# Mutating a minibinder against a bacterial phosphoesterase

An arginine sits in a loop of a bacterial phosphoesterase, beside a helical surface made largely of small and nonpolar residues. This patch is our target site, and our binder is a 63-residue minibinder that faces it with β-strands and loops.

Target sequence: MRIAVISDTHDRLPGHVSAAIADADEIWHLGDVCMPSILDTLQVLGPKLRVVRGNCDECAAWPLTLDFELAGHRFHLEHIPSRVAPKGSDFFLHGHTHVPRDETIHGVRFLNPGCITRPNRGAPASYAWLRLKEKLAVEWELVRV

Starting binder sequence: MRFRFRRKYRFEGYSAREYERQRGDVTIYQIIIYRDNADDFLLIRLYQRGDRLVVAEVQYIRN

Predicted structure:
């Protein structure tokens, strides 16, 4: 199972990124969509879409958090990272900082795909692939834009 | 059930990615045509059943 993970698009999404992620099983947007039409673009591609609401998002239909189990792993999605993940989480995926992140704190892996349009602190523009297989380690691949 | 990548083309400043998906006896082709450094793209879906191929969708997607 391959998941395209993007965040902090801030009113635009490059066409080459849309084309590259069209064969994902799922697309996860970790917030700061800002222009709602970006989600319409993602929905037309075909993959299942999950979204959490960020700072610039005004759409009340988008949840602030998502918690679910997929391929035997427990995921917490939330735009602004907290210091501590919800109890029982294996992964905490977030955006907000515009900087890629992959670190494990007290048994929870914190992941940020970075920002496609406005990276911070000299980081490259990026998104990520998340690969899930039952009983295997989760693979996280950063893709520079 | 998901689209599978088939091939990529380049043509006069445009790129295209071609995907396919099987739905029963229908093969669905999805072609996404885009330019480098642009947000917009053209999405084409073709349906094939046996030897018959029809254009089912043509959408211009503007960000």
């Amino acid at each position: 199972m391959r998941i395209a993970v993007i965040s902090d698009t801030h009113d635009r999404l490059p066409g080459h990124v849309s084309a590259a992620i069209a064969d994902a099983d799922e697309i996860w947007h970790l917030g700061d969509v800002c222009m709602p039409s970006i989600l319409d673009t993602l929905q037309v591609l075909g993959p299942k879409l999950r979204v959490v609401r960020g700072n610039c998002d005004e759409c009340a239909a988008w949840p602030l958090t998502l918690d679910f189990e997929l391929a035997g792993h427990r995921f917490h999605l939330e735009h602004i990272p907290s210091r501590v993940a919800p109890k029982g989480s294996d992964f905490f995926l977030h955006g907000h900082t515009h900087v890629p992140r992959d670190e494990t704190i007290h048994g929870v892996r914190f992941l940020n795909p970075g920002c496609i349009t406005r990276p911070n602190r000299g980081a490259p523009a990026s998104y990520a692939w998340l690969r899930l297989k039952e009983k295997l380690a989760v693979e996280w691949e950063l893709v520079r834009v | 059930m998901r689209f599978r990548f088939r091939r990529k083309y380049r043509f006069e400043g445009y790129s295209a990615r071609e995907y396919e998906r099987q739905r029963g006896d229908v093969t669905i082709y999805q072609i996404i045509i885009y330019r480098d450094n642009a947000d917009d793209f053209l999405l084409i879906r073709l349906y094939q059943r046996g030897d018959r191929l029809v254009v089912a969708e043509v959408q211009y997607i503007r960000n």

All structures here are computed rather than measured, so read every change in binding as a prediction. Each round mutates the best design so far and compares the result with it.

## Round 1: F41H

In this binder, F41H is predicted to reduce binding sharply. The binder's F41, on strand 4, rests against target S18, T41 and L45, while the histidine variant cannot be placed reliably on the target. A smaller, more polar ring probably suits this partly hydrophobic patch poorly. We keep F41.

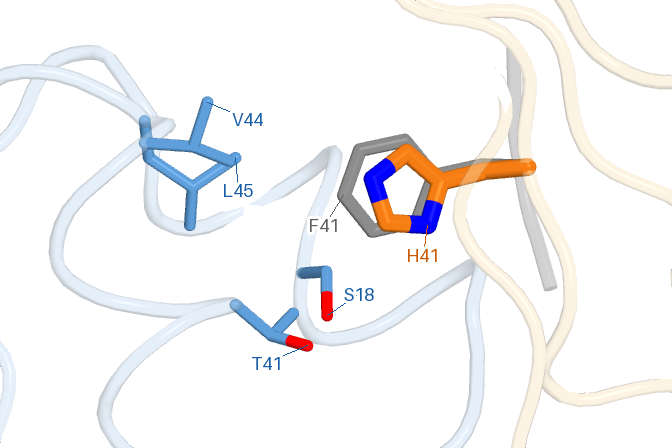
F41H laid onto the earlier design's pose, with the old side chain gray, the new one orange, and target S18, T41, V44 and L45 blue. Here and below, any dashes link polar atoms that lie close in one sampled model; the text goes by what most predictions agree on, which may be fewer bonds.

## Round 2: M1S

The binder carrying M1S outperforms the starting design in predicted binding. Neither methionine nor serine makes a lasting target contact from this N-terminal position, so the contacts do not explain the gain. We carry M1S forward.

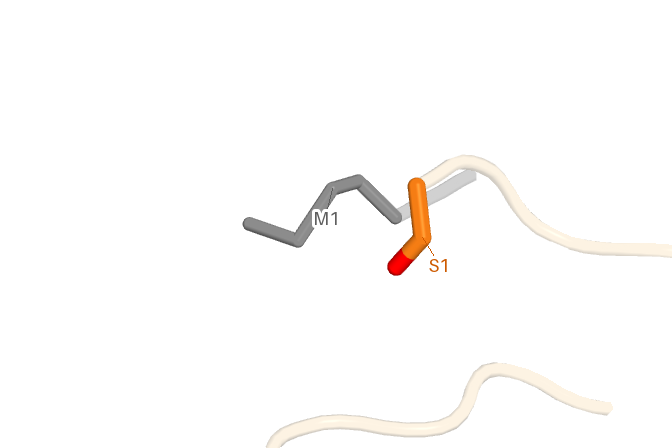
M1S, with no target residue near enough to draw.

## Round 3: R17D and Q30V

Together, R17D and Q30V are expected to leave the binder holding the target far less tightly. The binder's R17, on strand 2, lies against target A19 and A20, and its Q30, on strand 3, hydrogen-bonds to the backbone of target L45.

The variant has no dependable pose. Aspartate may be too short to cover the alanines, and valine's side chain cannot hydrogen-bond, but we cannot separate the two effects. Both mutations are dropped.

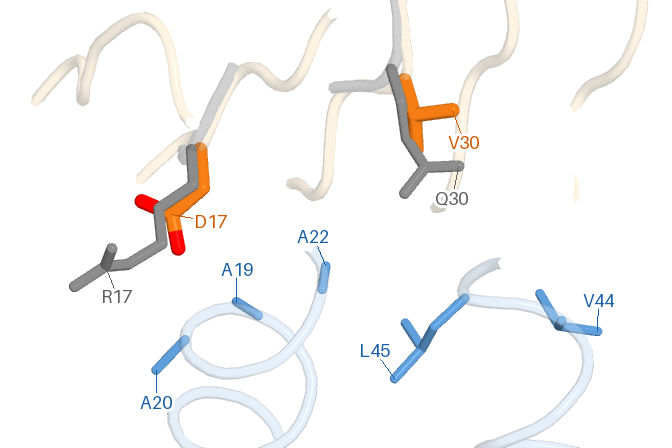
R17D and Q30V laid onto the earlier pose, with target A19, A20, A22, V44 and L45.

## Round 4: Y34W and D39P

Compared with the best design so far, the variant with Y34W and D39P has far worse computed binding. On strand 3, the binder's Y34 covers target G15, H16 and A19. Its loop residue D39 contacts target R12 and L13 and forms a salt bridge with that arginine.

The model cannot settle on a placement for the variant. Proline removes the charge and restricts the backbone, while tryptophan may crowd the target helix. Either could be responsible, and we keep neither.

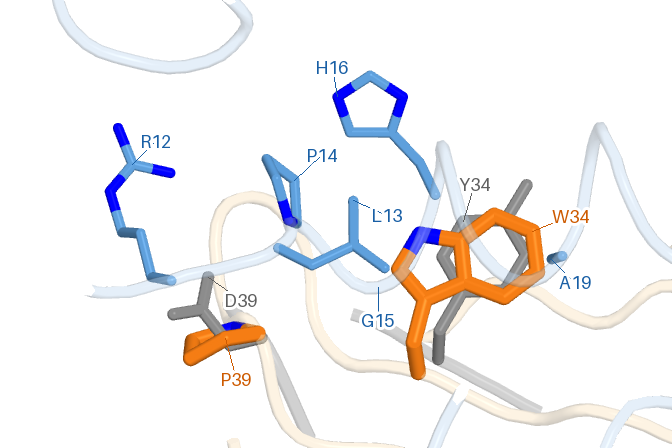
Y34W and D39P, with target R12, L13, G15, H16 and A19.

## Round 5: F3W and N63Q

In this binder, F3W with N63Q leaves predicted binding about the same. Both original loop residues only graze the target. The new W3 leans on target D23, and Q63, one methylene longer than asparagine, reaches target L13 and hydrogen-bonds to its backbone.

Elsewhere, binder R45 replaces binder Q30 in bonding to the backbone of target L45, and binder Y19 loses contact with target A22. The gains and losses may cancel. The pair is not adopted.

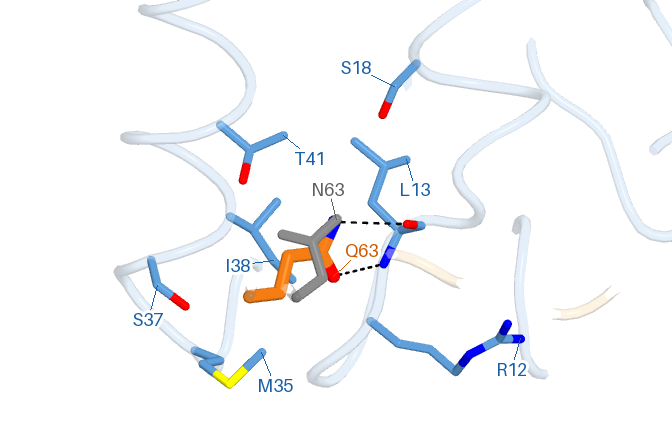
N63Q, with target L13, S37, I38 and T41.

## Round 6: R2H and D39T

The binder carrying R2H and D39T underperforms the best design so far in modelled binding. At binder position 2, histidine trades a salt bridge with target D25 for a hydrogen bond and loses the bond to the backbone of target D23. It also removes a positive charge from beside the target's own R2.

Binder T39 still touches target R12 and L13 but has no charge to pair with the arginine. The lost salt bridges plausibly outweigh any relief from repulsion. We discard both mutations.

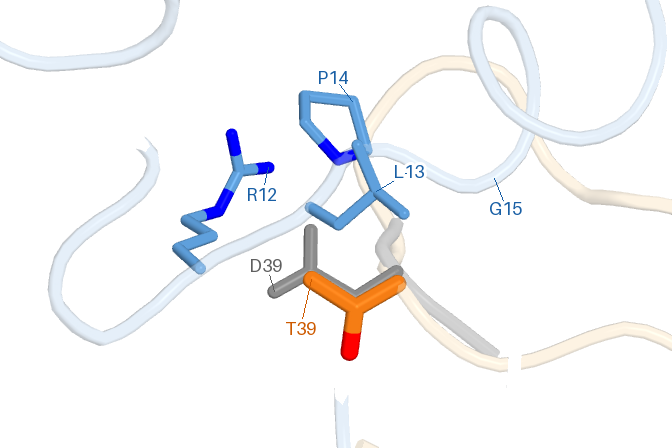
D39T, with target R12, L13, P14 and G15.

## Round 7: D39I

D39I is predicted to leave the binder much less tightly bound. Isoleucine still lies against target R12, but the salt bridge and the contact with target L13 are gone. This single mutation isolates position 39 and suggests that nonpolar bulk cannot replace a carboxylate beside the arginine. D39 stays.

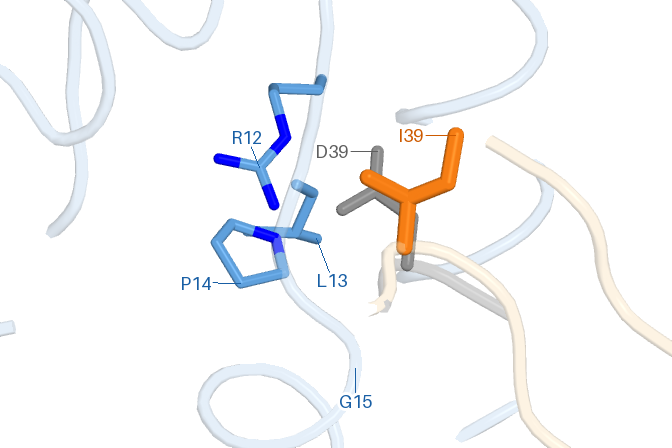
D39I, with target R12, L13, P14 and G15.

## Round 8: N63Q

Set against the best design so far, the N63Q variant has roughly equivalent predicted binding. The binder's C-terminal asparagine only brushes target L13, S37, I38 and T41, whereas glutamine settles against L13 and bonds to its backbone. An added hydrogen bond can be worth little, perhaps because both partners give up bonds to water to form it. The design stays as it is.

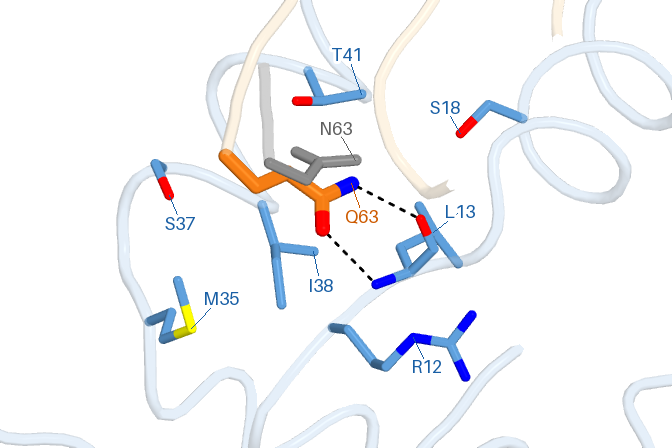
N63Q, with target R12, L13, S37, I38 and T41.

## Round 9: Q30M and N63Q

In this binder, Q30M with N63Q boosts predicted binding. Methionine gives up glutamine's bond to the backbone of target L45 and nestles against target A22, a good nonpolar match. Binder Q63 again bonds to target L13. Binder F3 now meets target D23, and binder Y19 and R45 gain hydrogen bonds to the backbones of target A20 and L45, respectively.

Because N63Q alone is neutral in the same background, the gain points to Q30M, either by itself or in cooperation with Q63. We carry both forward.

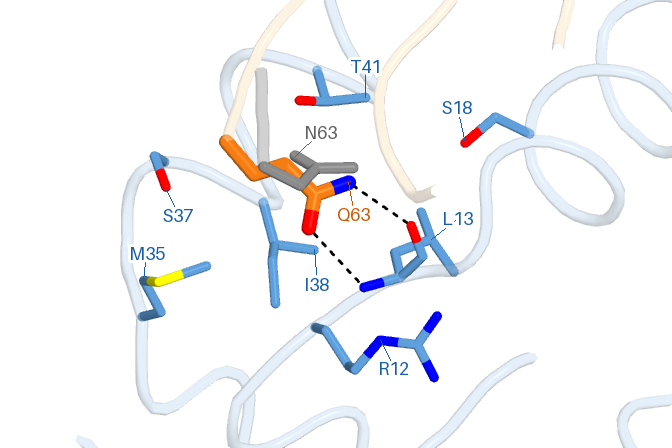
N63Q, with target L13, S18, M35, S37, I38 and T41.

## Round 10: Y34F and Q63R

The binder carrying Y34F and Q63R falls far behind the best design so far in predicted binding. Phenylalanine removes the hydroxyl from the ring covering target G15, H16 and A19. Arginine replaces the glutamine bonded to target L13 and may bring a repelling charge near target R12. With no trustworthy pose for the variant, the cause remains uncertain. Neither mutation is kept.

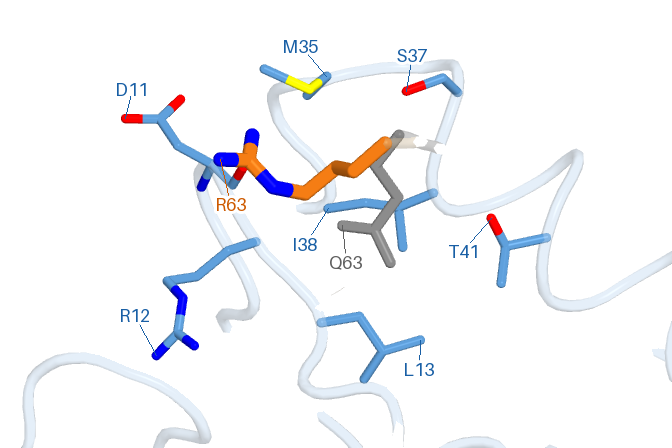
Q63R, with target D11, R12, L13 and M35.

## Round 11: D39Q

D39Q is expected to loosen the binder's hold on the target greatly. Glutamine touches target R12 but loses the salt bridge and the contact with target L13. Elsewhere, binder L43 gains contact with target V44, and binder Y19 loses its bond to target A20.

A neutral polar side chain thus fares poorly here, as nonpolar isoleucine does. Aspartate's charge, and possibly its compact shape, seems to be what matters. We keep D39.

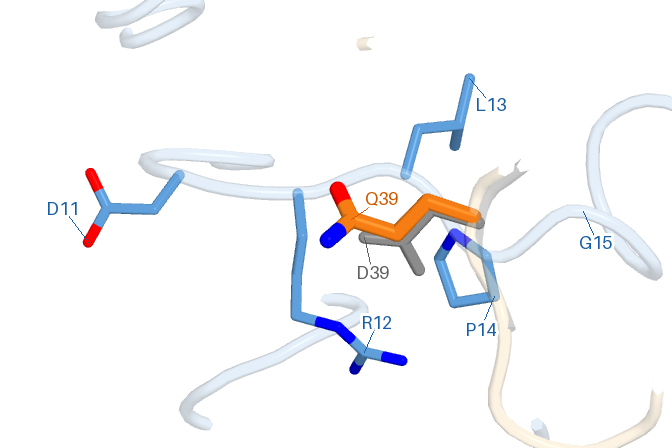
D39Q, with target D11, R12, L13, P14 and G15.

## Round 12: R17Y and Q63R

Weighed against the best design so far, the variant with R17Y and Q63R is predicted to bind far worse. It has no reliable placement. A rigid tyrosine ring may fit over target A19 and A20 less well than flexible arginine, and the glutamine bonded to target L13 is again lost. Sharing Q63R with round 10 makes that mutation a suspect, though neither round tests it alone. We drop both.

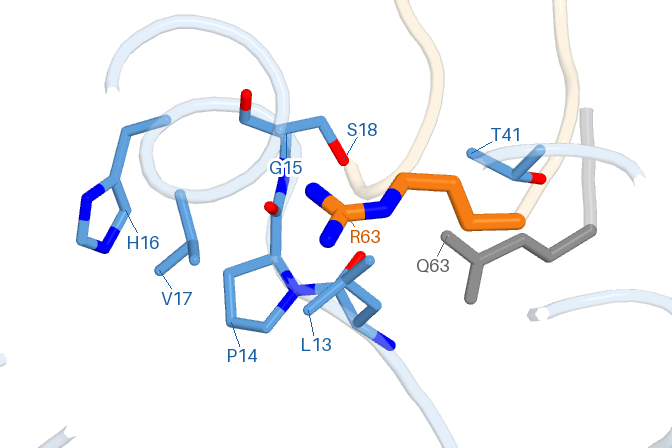
Q63R laid onto the earlier pose, with target L13, P14, G15, S18 and T41.

## Round 13: N37Q and Q63E

In this binder, N37Q with Q63E greatly reduces predicted binding. Binder loop position 37 only skims target R12 with either side chain. Glutamate at binder position 63 keeps the backbone bond to target L13 but no longer packs against it, while binder L43 gains contact with target V44.

These modest shifts do not explain so large a loss, although drawing a charged glutamate out of water could contribute. Neither mutation goes forward.

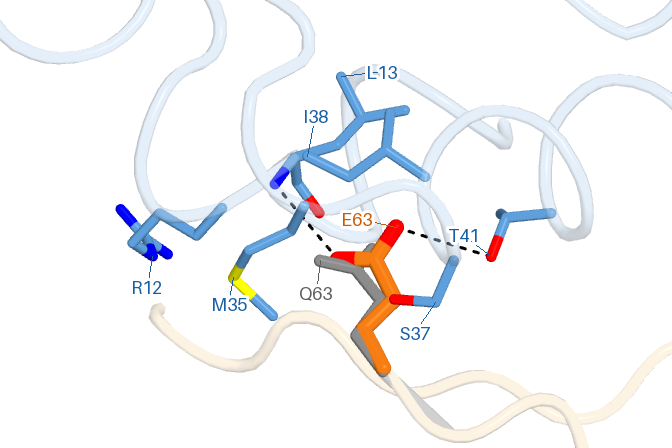
Q63E, with target R12, L13, M35, S37, I38 and T41.

## Round 14: D39M and F41Q

The binder carrying D39M and F41Q trails the best design so far by a wide margin in computed binding. Methionine cannot form the salt bridge with target R12, and glutamine removes the aromatic ring lying on target S18, T41 and L45. No convincing pose emerges. Earlier single mutations at these positions suggest that either loss could be enough, and we discard the pair.

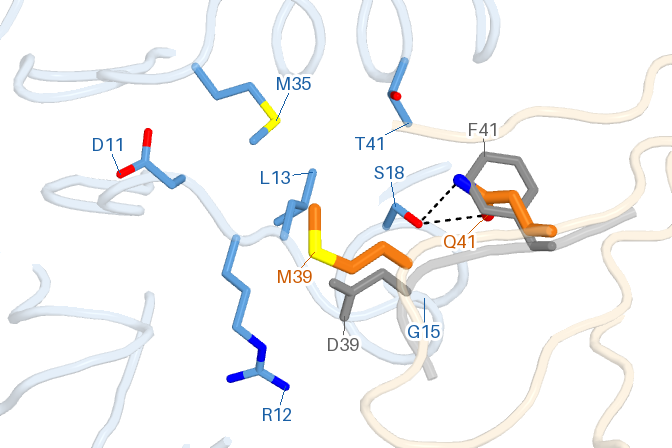
D39M and F41Q, with target R12, L13, S18 and T41.

## Round 15: F3W and N37G

F3W and N37G together are predicted to make the binder hold the target more tightly. Tryptophan, like phenylalanine before it, rests on target D23, and glycine, like asparagine, makes only glancing contact with target R12. The new contacts lie elsewhere, with binder R2 meeting target R2 and binder L43 meeting target V44.

The larger ring may cover more surface, or glycine may ease the loop that carries binder D39. F3W brings no gain in round 5, but the background differs, so neither mutation can take sole credit. We carry both forward.

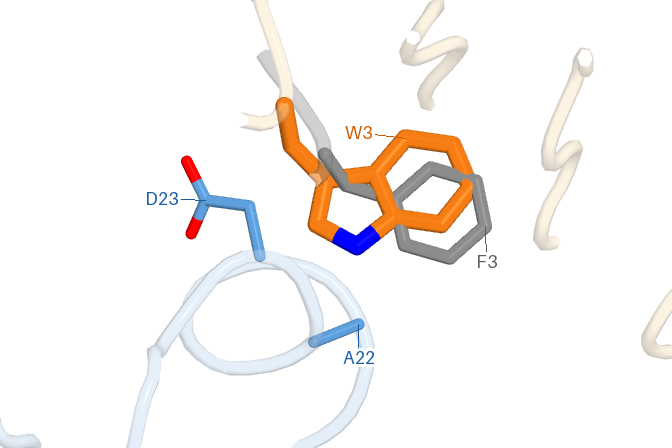
F3W, with target A22 and D23.

## Round 16: Y19F and I61V

Against the best design so far, the variant with Y19F and I61V has worse predicted binding. On strand 2, binder F19 touches target A22 and D23 but lacks tyrosine's hydrogen bond to the backbone of target A19. On strand 5, the shorter V61 keeps contact with target T41 but no longer reaches target V44. The contact between binder R2 and target R2 also disappears. Either trimmed side chain could account for the decline, and we keep neither mutation.

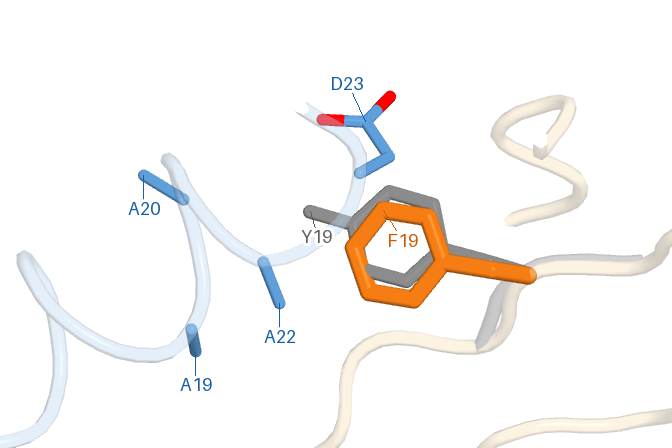
Y19F, with target A19, A20, A22 and D23.

## The resulting design

The best design overall comes from round 15 and carries M1S, F3W, Q30M, N37G and N63Q. It is predicted to bind far better than the starting design, with a confidently modelled interface.

Final binder sequence: SRWRFRRKYRFEGYSAREYERQRGDVTIYMIIIYRDGADDFLLIRLYQRGDRLVVAEVQYIRQ

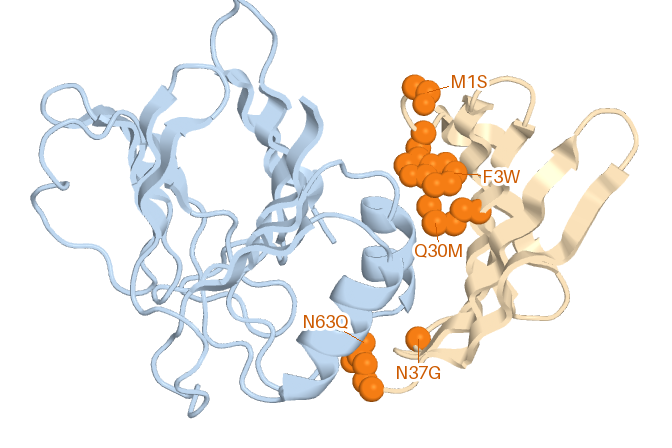
The whole final complex, with the target pale blue, the binder pale orange, and side chains that differ from the start as orange spheres.

## What this target wants from a binder

The predictions most clearly favor aspartate at binder position 39, paired with target R12, and a nonpolar aromatic ring at position 41, against target S18, T41 and L45. Single mutations support both preferences. They also favor methionine at position 30, against target A22, at least alongside a neutral glutamine at 63 that reaches the backbone of target L13.

Paired mutations give less certain support for keeping binder R17, Y19 and Y34 over the helix containing target A19, binder I61 within reach of target V44, and arginine at binder position 2. The binder's S1 and its combination of W3 and G37 are favored too, for reasons the contacts leave unclear.

The predictions argue against neutralizing position 39 or making position 41 polar. More tentatively, they discourage either charge at position 63 and the trimming of side chains that reach the target's helices.